Scientist: The target is the SH3 domain of human PML-RARA-regulated adapter molecule 1: KAEREFRKKFKFEGEIVVHTKMMIDPNAKTRRGGGKHLGIRRGEILEVIEFTSNEEMLCRDPKGKYGYVPRTALLPLET

The starting antibody Fv is: VH: EVQLVQSGAEVKKPGASVKVSCKASGYTFTSYGMHWVRQAPGQGLEWIGGIFISSGTPKYRQKFQGRVTMTADTSTSTVYMELSSLRSEDTAVYYCARLEMPRPDDDDDDDFPVWGQGTLVTVSS VL: DVQVTQSPSSLSASVGDRVTITCRSSQSIRDDYGANFLSWYLHKPGKAPQLLIYEASNRASGVPDRFSGSGSGTDFTLTISSLQPEDFATYYCMQDYYLPITFGQGTKVEIK

Modelled complex:
Amino acid sequence: KAEREFRKKFKFEGEIVVHTKMMIDPNAKTRRGGGKHLGIRRGEILEVIEFTSNEEMLCRDPKGKYGYVPRTALLPLET
Amino acid sequence: EVQLVQSGAEVKKPGASVKVSCKASGYTFTSYGMHWVRQAPGQGLEWIGGIFISSGTPKYRQKFQGRVTMTADTSTSTVYMELSSLRSEDTAVYYCARLEMPRPDDDDDDDFPVWGQGTLVTVSS
Amino acid sequence: DVQVTQSPSSLSASVGDRVTITCRSSQSIRDDYGANFLSWYLHKPGKAPQLLIYEASNRASGVPDRFSGSGSGTDFTLTISSLQPEDFATYYCMQDYYLPITFGQGTKVEIK
Repeated sequence: KAEREFRKKFKFEGEIVVHTKMMIDPNAKTRRGGGKHLGIRRGEILEVIEFTSNEEMLCRDPKGKYGYVPRTALLPLET
Repeated sequence: EVQLVQSGAEVKKPGASVKVSCKASGYTFTSYGMHWVRQAPGQGLEWIGGIFISSGTPKYRQKFQGRVTMTADTSTSTVYMELSSLRSEDTAVYYCARLEMPRPDDDDDDDFPVWGQGTLVTVSS
Repeated sequence: DVQVTQSPSSLSASVGDRVTITCRSSQSIRDDYGANFLSWYLHKPGKAPQLLIYEASNRASGVPDRFSGSGSGTDFTLTISSLQPEDFATYYCMQDYYLPITFGQGTKVEIK
């Protein structure tokens, strides 16, 4: 299952909690992703799992794939 | 089976508007974007714009900005493209397309582009 | 806007010929992970475009081995190793690294 693969790959042992949702900037360049990095699909809504660093967030996409996404590619959904 | 089914051919006069529909089936509609591409007679393929379904956010090619509106109705899994102030040079076949590509590291990724059958819009006096 | 320019605009060939079509992007369309966001499509009148190659070199599902793609950054090539009767069509490259998505002007492959 995708969750087991995620925990193994990312060494993630805690409870998986969705802290918020964010949108990939519709103007962002596409990015394939690879390894631990999630690909960029413009306008896609991602679930934020962990506020990993000042530069990246750990996210989950609509298909249940996990990966890091640059903060510069993410926009808040609504304020 | 993933399908995109478009509305039928339209004949319009210059200055009118046209609204083409694209009904999606066979996949989770809100997980993808939808793009519109046209081909005028004797011309190549031209991207008009796209709408990112989950956010509802459209993006348009600059030459169409102000004349095109793309919307989505999630209750019917249908995307619409409306083009206004039609000119003879807008005569074309208009396609909707889901343009996602497979990711190389993803065994479950079966994303491939899917195109509608095309809608001929003819603008003539 | 990123322009992609195809060469040639048209060509005449016989069944069995090797055909090459080039596509040149005005800016690099290769990302930080080495992926090239260049696709090749086949288009016949009255039909929807058909994907042949994605990420410059990957054959789409069900596409025959005679189709291959190569290149990186700005310069890309589609090769048809032995042209078949069903391959007479117009071919387009497309980049989707940047918005707006842009297509080459097309290469019409005609029977000689």

How does it sit?

Colleague: Every structure and binding effect here is computed, not measured. Numbering is sequential along each chain; HC and LC mark the antibody's heavy and light chains, and unprefixed residues are the target's.

CDR-H2 covers target M23, P26 and I45. The acidic CDR-H3 faces R41, K63 and K65, while the LC follows a basic loop from K29 to R32.

Scientist: What happens with HC R103T, HC D106S and LC A35V?

Colleague: The variant underperforms in silico. The two CDR-H3 substitutions remove salt bridges to D61 and K65, a plausible cost, while LC V35 simply keeps alanine's contact with R32.

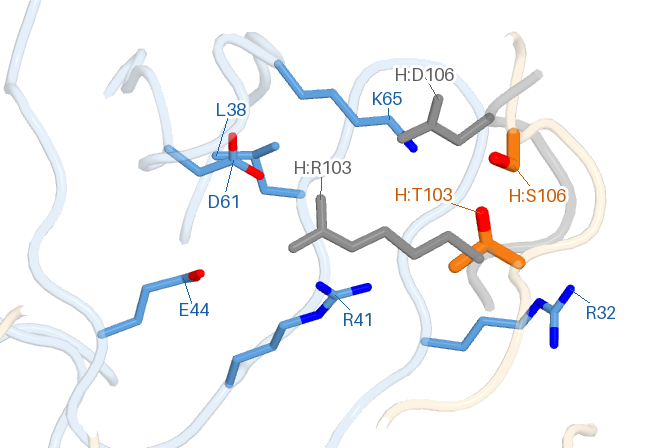
HC R103T and HC D106S near target D61 and K65, with old side chains gray, new ones orange and target residues blue. The close-ups each come from a single predicted structure, whose polar contacts are dashed; the description keeps to bonds found in a majority of the models.

Scientist: And HC S31N, HC P102V, LC A35Y and LC F37I?

Colleague: Together they are predicted to be beneficial, and this becomes the parent. Where proline had no stable contact, HC V102 rests against G39 and R41 and forms a backbone hydrogen bond with G33. LC Y35 adds a hydrogen bond to R32. LC I37 gives up most of phenylalanine's packing, and HC N31 stays peripheral. No single substitution can take the credit.

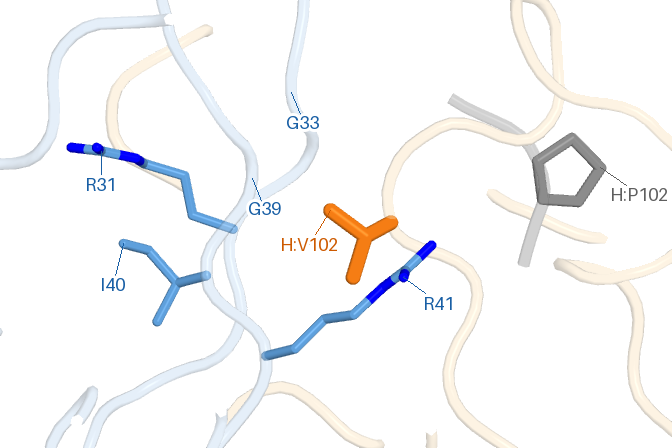
HC P102V near target G33, G39 and R41, with the old binder laid onto the new pose.

Scientist: What about HC S54I, HC R103T and LC I37F?

Colleague: That is computed to be strongly unfavorable. HC T103 trades the D61 salt bridge for a hydrogen bond to K65. HC I54 still touches I45, and LC F37 regains packing along T30 to R32, so the contacts hardly explain so large a drop.

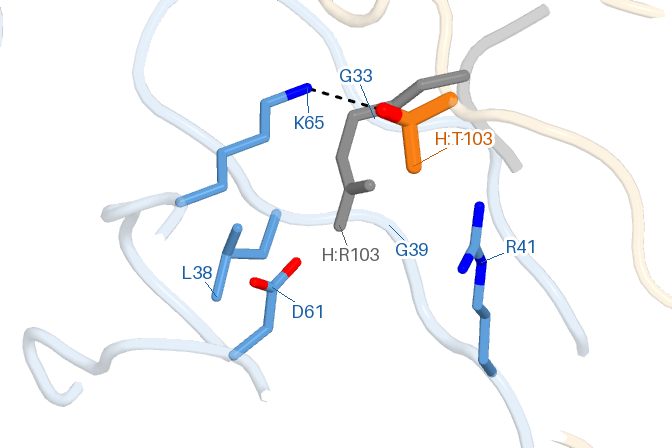
HC R103T beside target R41, D61 and K65.

Scientist: How do HC R103D, HC P104R and LC Y98D fare?

Colleague: They outperform the parent in silico and are carried forward. HC D103 pairs with K65, replacing an arginine that reached D61 but sat near the positive R41. LC D98 turns packing against K29 into a salt bridge, while HC R104 only grazes R32. Better charge matching is a possible reason.

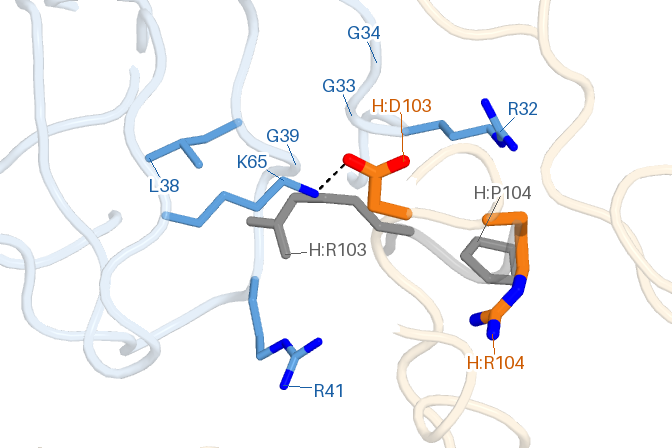
HC R103D and HC P104R among target R32, R41 and K65.

Scientist: And HC N31D with HC D103R?

Colleague: The pair is predicted to be neutral, so the parent stays. HC R103 loses the K65 salt bridge but gains a backbone hydrogen bond with G33. In CDR-H1, HC D31 exchanges a backbone bond to R41 for contact with P62. The trades may cancel.

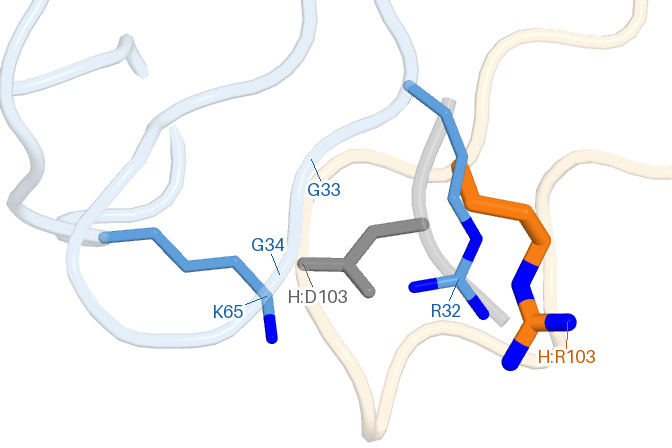
HC D103R near target R32, G33 and K65.

Scientist: What of HC S54I, HC V102L, HC D103G and HC R104P?

Colleague: This set is predicted to be deleterious. HC I54 reaches I45, HC L102 meets I40 and R41, and HC P104 lies against H37 and L38. However, glycine cannot keep the K65 salt bridge, and HC D111 loses its own with R41. Extra packing apparently does not compensate.

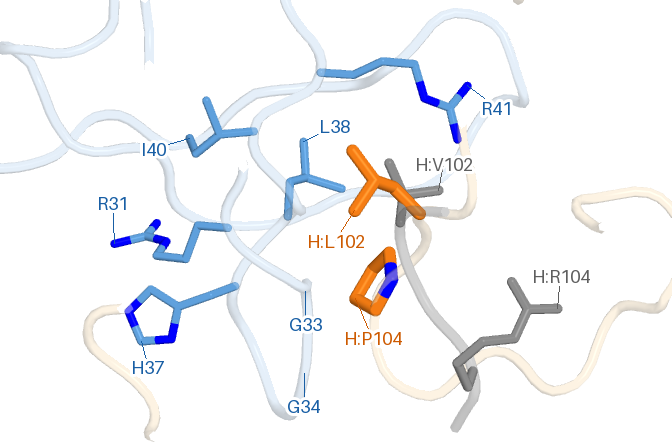
HC V102L and HC R104P with target H37, L38, I40 and R41.

Scientist: Suppose it is just HC D103R and HC R104P?

Colleague: That matches the parent in silico and is not kept. Arginine leaves K65 for salt bridges with E44 and D61, though near R41 again, and proline touches R32. With both charges within reach, this spot seems to accept either sign.

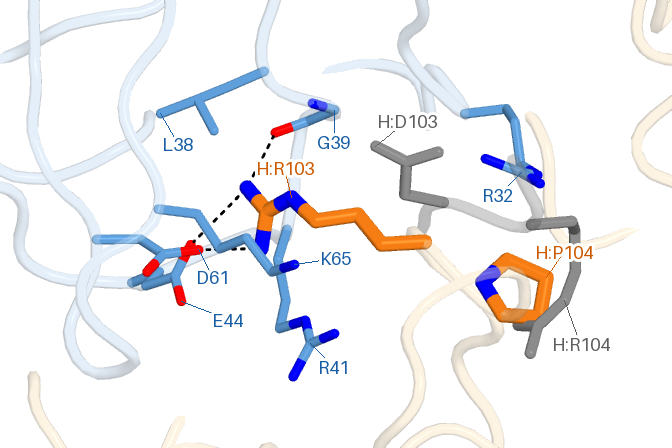
HC D103R and HC R104P near target R32, R41, E44 and D61.

Scientist: And HC V102Q, HC D105W and HC D106T?

Colleague: They are computed to be unfavorable. Tryptophan and threonine make contacts their aspartates lacked, including H37 and K65 respectively, and glutamine hydrogen-bonds to R41 and K65. Losing valine's backbone bond to G33 and the salt bridge from HC D111 to R41 may outweigh that.

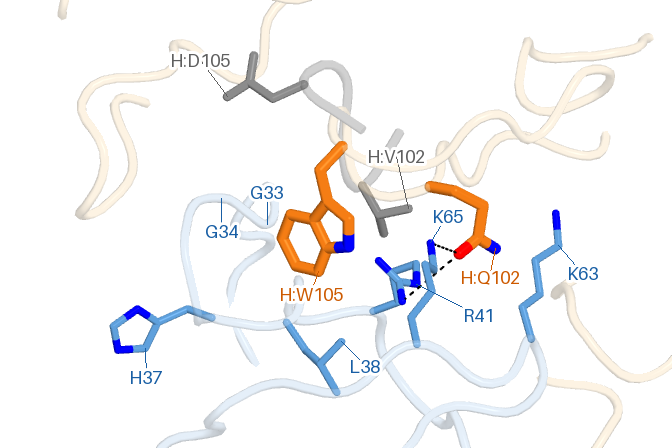
HC V102Q and HC D105W beside target H37, L38, R41 and K65.

Scientist: What do HC S54A and LC Y33D do?

Colleague: They are computed to be favorable, giving a new parent. In CDR-L1, LC D33 keeps tyrosine's hydrogen bond to H37 and forms a salt bridge with R31. HC A54 settles against I45, which serine only brushed. Either the charge pair or the small nonpolar contact could be responsible.

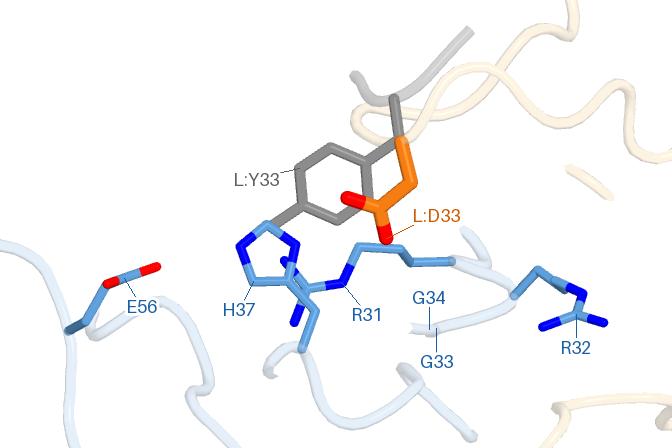
LC Y33D beside target R31 and H37.

Scientist: How about HC V102P with HC D103R?

Colleague: The effect is predicted to be neutral, leaving the parent unchanged. Proline surrenders valine's hold on G39 and R41, but arginine contacts both and pairs with E44 and D61, perhaps making up the difference.

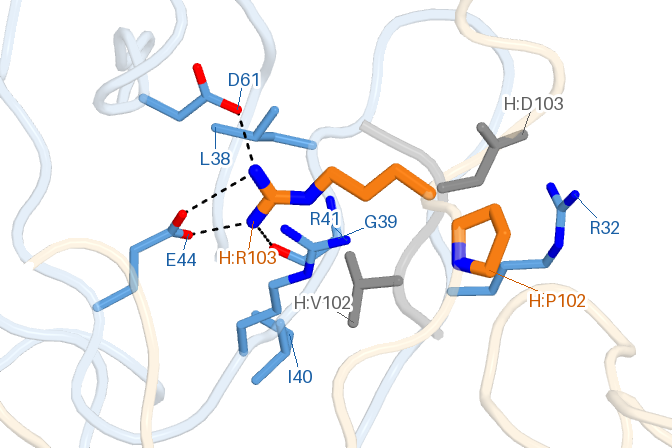
HC D103R and HC V102P among target G39, R41, E44 and D61.

Scientist: And HC G56R with HC T57V?

Colleague: This variant slightly outperforms in silico, and both substitutions are kept. HC V57 lies against P26 as threonine did, and HC R56 finds no lasting partner. A nonpolar side chain may suit the proline ring, but the contacts show no clear cause.

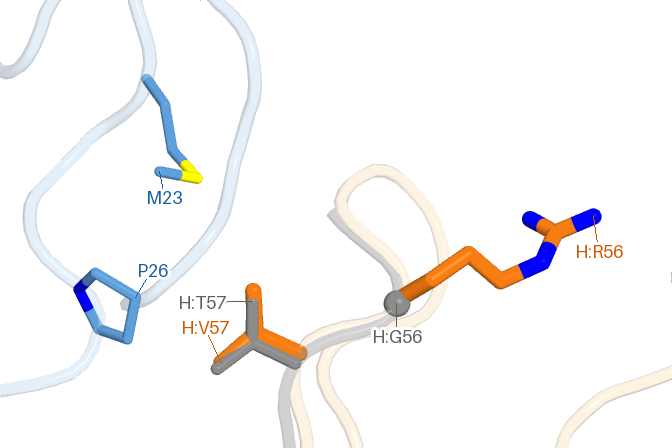
HC T57V and HC G56R near target M23 and P26.

Scientist: What follows from HC A54S, LC D33N and LC D98Y?

Colleague: The combination is predicted to be deleterious. LC N33 and LC Y98 still touch R31 and K29, respectively, but neither can form a salt bridge, and HC S54 loosens from I45. That suggests charge matters along this loop, without isolating any position.

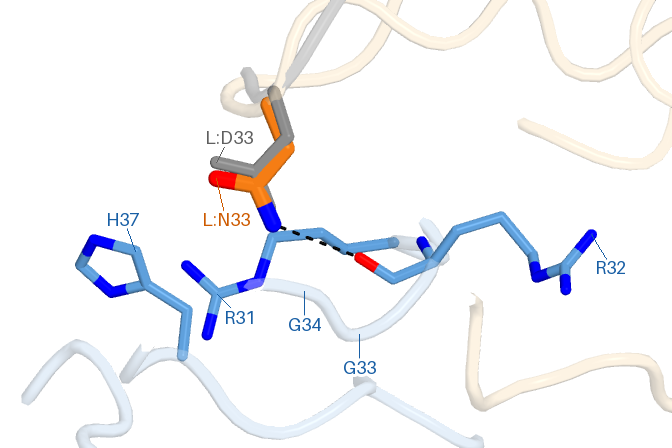
LC D33N near target R31, R32 and H37.

Scientist: And HC V102P, HC D103Y and LC D33Y?

Colleague: They tie with the parent in silico and are not adopted. Valine's packing and the K65 and R31 salt bridges go. New hydrogen bonds, from HC Y103 to E44 and from LC Y33 to the backbone of G34 and G35, may compensate.

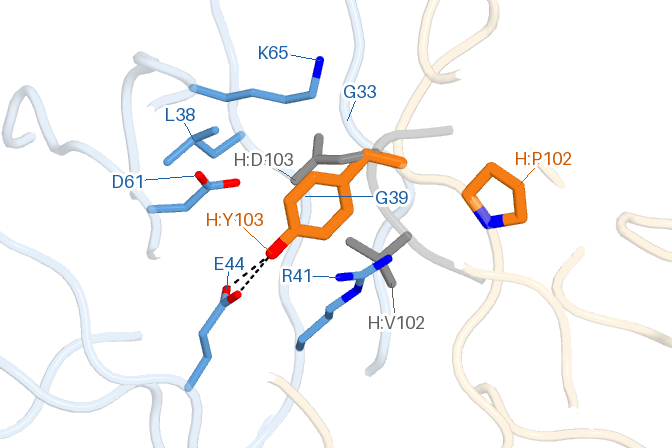
HC D103Y and HC V102P with target G33, R41, E44 and K65.

Scientist: What about HC V102I and HC D103P?

Colleague: That pair underperforms in silico. Isoleucine retains the backbone bond to R41, but proline merely leans on R32, losing aspartate's bonds to R32, G39 and K65. Proline has neither a charge nor a backbone NH, which may explain the cost.

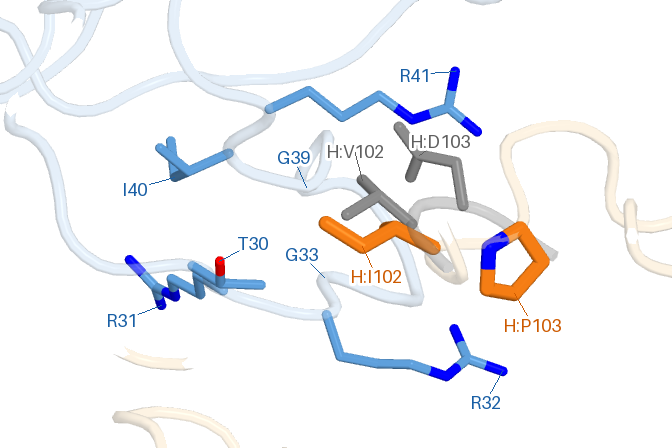
HC V102I and HC D103P near target R32, G39 and R41.

Scientist: How do HC V102L, LC Y35V and LC I37F compare?

Colleague: They are computed to be unfavorable. HC L102 touches R41 but loses G39, I40 and the backbone bond. LC V35 still meets R32, and LC F37 broadens its packing. HC D103 also loses its backbone bond with R32, so CDR-H3 may be seated less well.

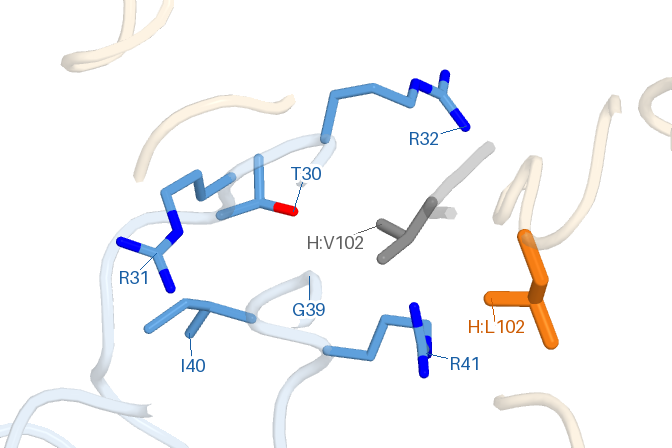
HC V102L beside target G39, I40 and R41.

Scientist: And HC V57Y with LC D32E?

Colleague: These are predicted to be neutral, and the parent stands. Tyrosine covers P26 as valine does. The longer LC E32 reaches R31 for a salt bridge, possibly offset by HC D103 losing its own with K65.

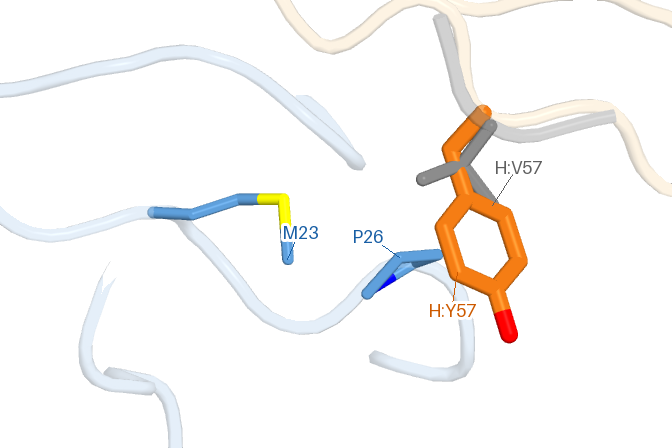
HC V57Y near target M23 and P26.

Scientist: What of HC A54S, HC V57T, HC D103R and LC D98Y?

Colleague: The variant performs about like the parent in silico and does not replace it. Serine eases away from I45, threonine keeps P26, and tyrosine forfeits the K29 salt bridge. HC R103 swaps K65 for E44 and D61, which may balance the losses.

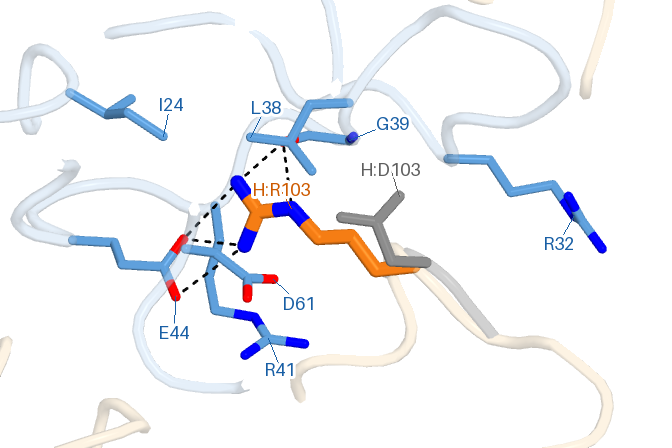
HC D103R among target G39, R41, E44 and D61.

Scientist: And HC M101K with HC D103R?

Colleague: It probably underperforms in silico. Methionine skimmed R32, and lysine finds no steady partner. Arginine again pairs with E44 and D61, but HC V102 loses its G39 contact and backbone bond to R41. Two more positive side chains may be too much for this basic surface.

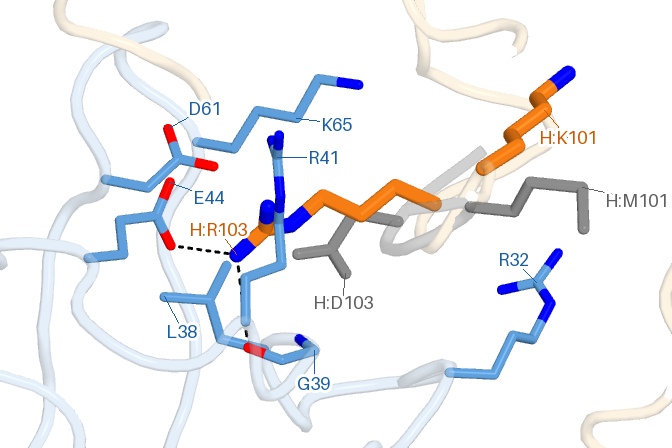
HC D103R and HC M101K near target R32, R41, E44 and D61.

Scientist: Which design comes out best?

Colleague: The one carrying HC S31N, S54A, G56R, T57V, P102V, R103D and P104R, with LC Y33D, A35Y, F37I and Y98D. It far outperforms the start in silico, and its interface is confidently predicted: VH: EVQLVQSGAEVKKPGASVKVSCKASGYTFTNYGMHWVRQAPGQGLEWIGGIFIASRVPKYRQKFQGRVTMTADTSTSTVYMELSSLRSEDTAVYYCARLEMVDRDDDDDDDFPVWGQGTLVTVSS VL: DVQVTQSPSSLSASVGDRVTITCRSSQSIRDDDGYNILSWYLHKPGKAPQLLIYEASNRASGVPDRFSGSGSGTDFTLTISSLQPEDFATYYCMQDYDLPITFGQGTKVEIK

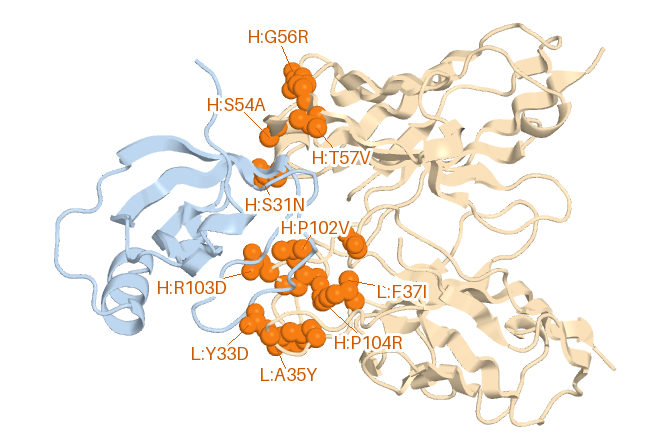
The final complex, target pale blue and binder pale orange, with side chains that differ from the start as orange spheres.

Scientist: So what does this target want from a binder?

Colleague: The predictions favor acids facing its basic residues: LC D98 at K29, LC D33 at R31, LC E55 at R32, LC D96 at R42 and HC D111 at K63. They also favor nonpolar CDR-H2 contacts, with HC F52 and HC V57 over P26 and a small HC A54 against I45. LC Y35 and LC I37 line the basic loop, and HC V102 lies along G39 to R41. HC position 103 accepts aspartate, arginine or tyrosine, given suitable neighbors.

The predictions disfavor variants with leucine, isoleucine or glutamine at HC 102, those with threonine, glycine or proline at HC 103, losing the K29 and R31 salt bridges together, and probably lysine at HC 101. These substitutions all come in groups, so each preference is an inference.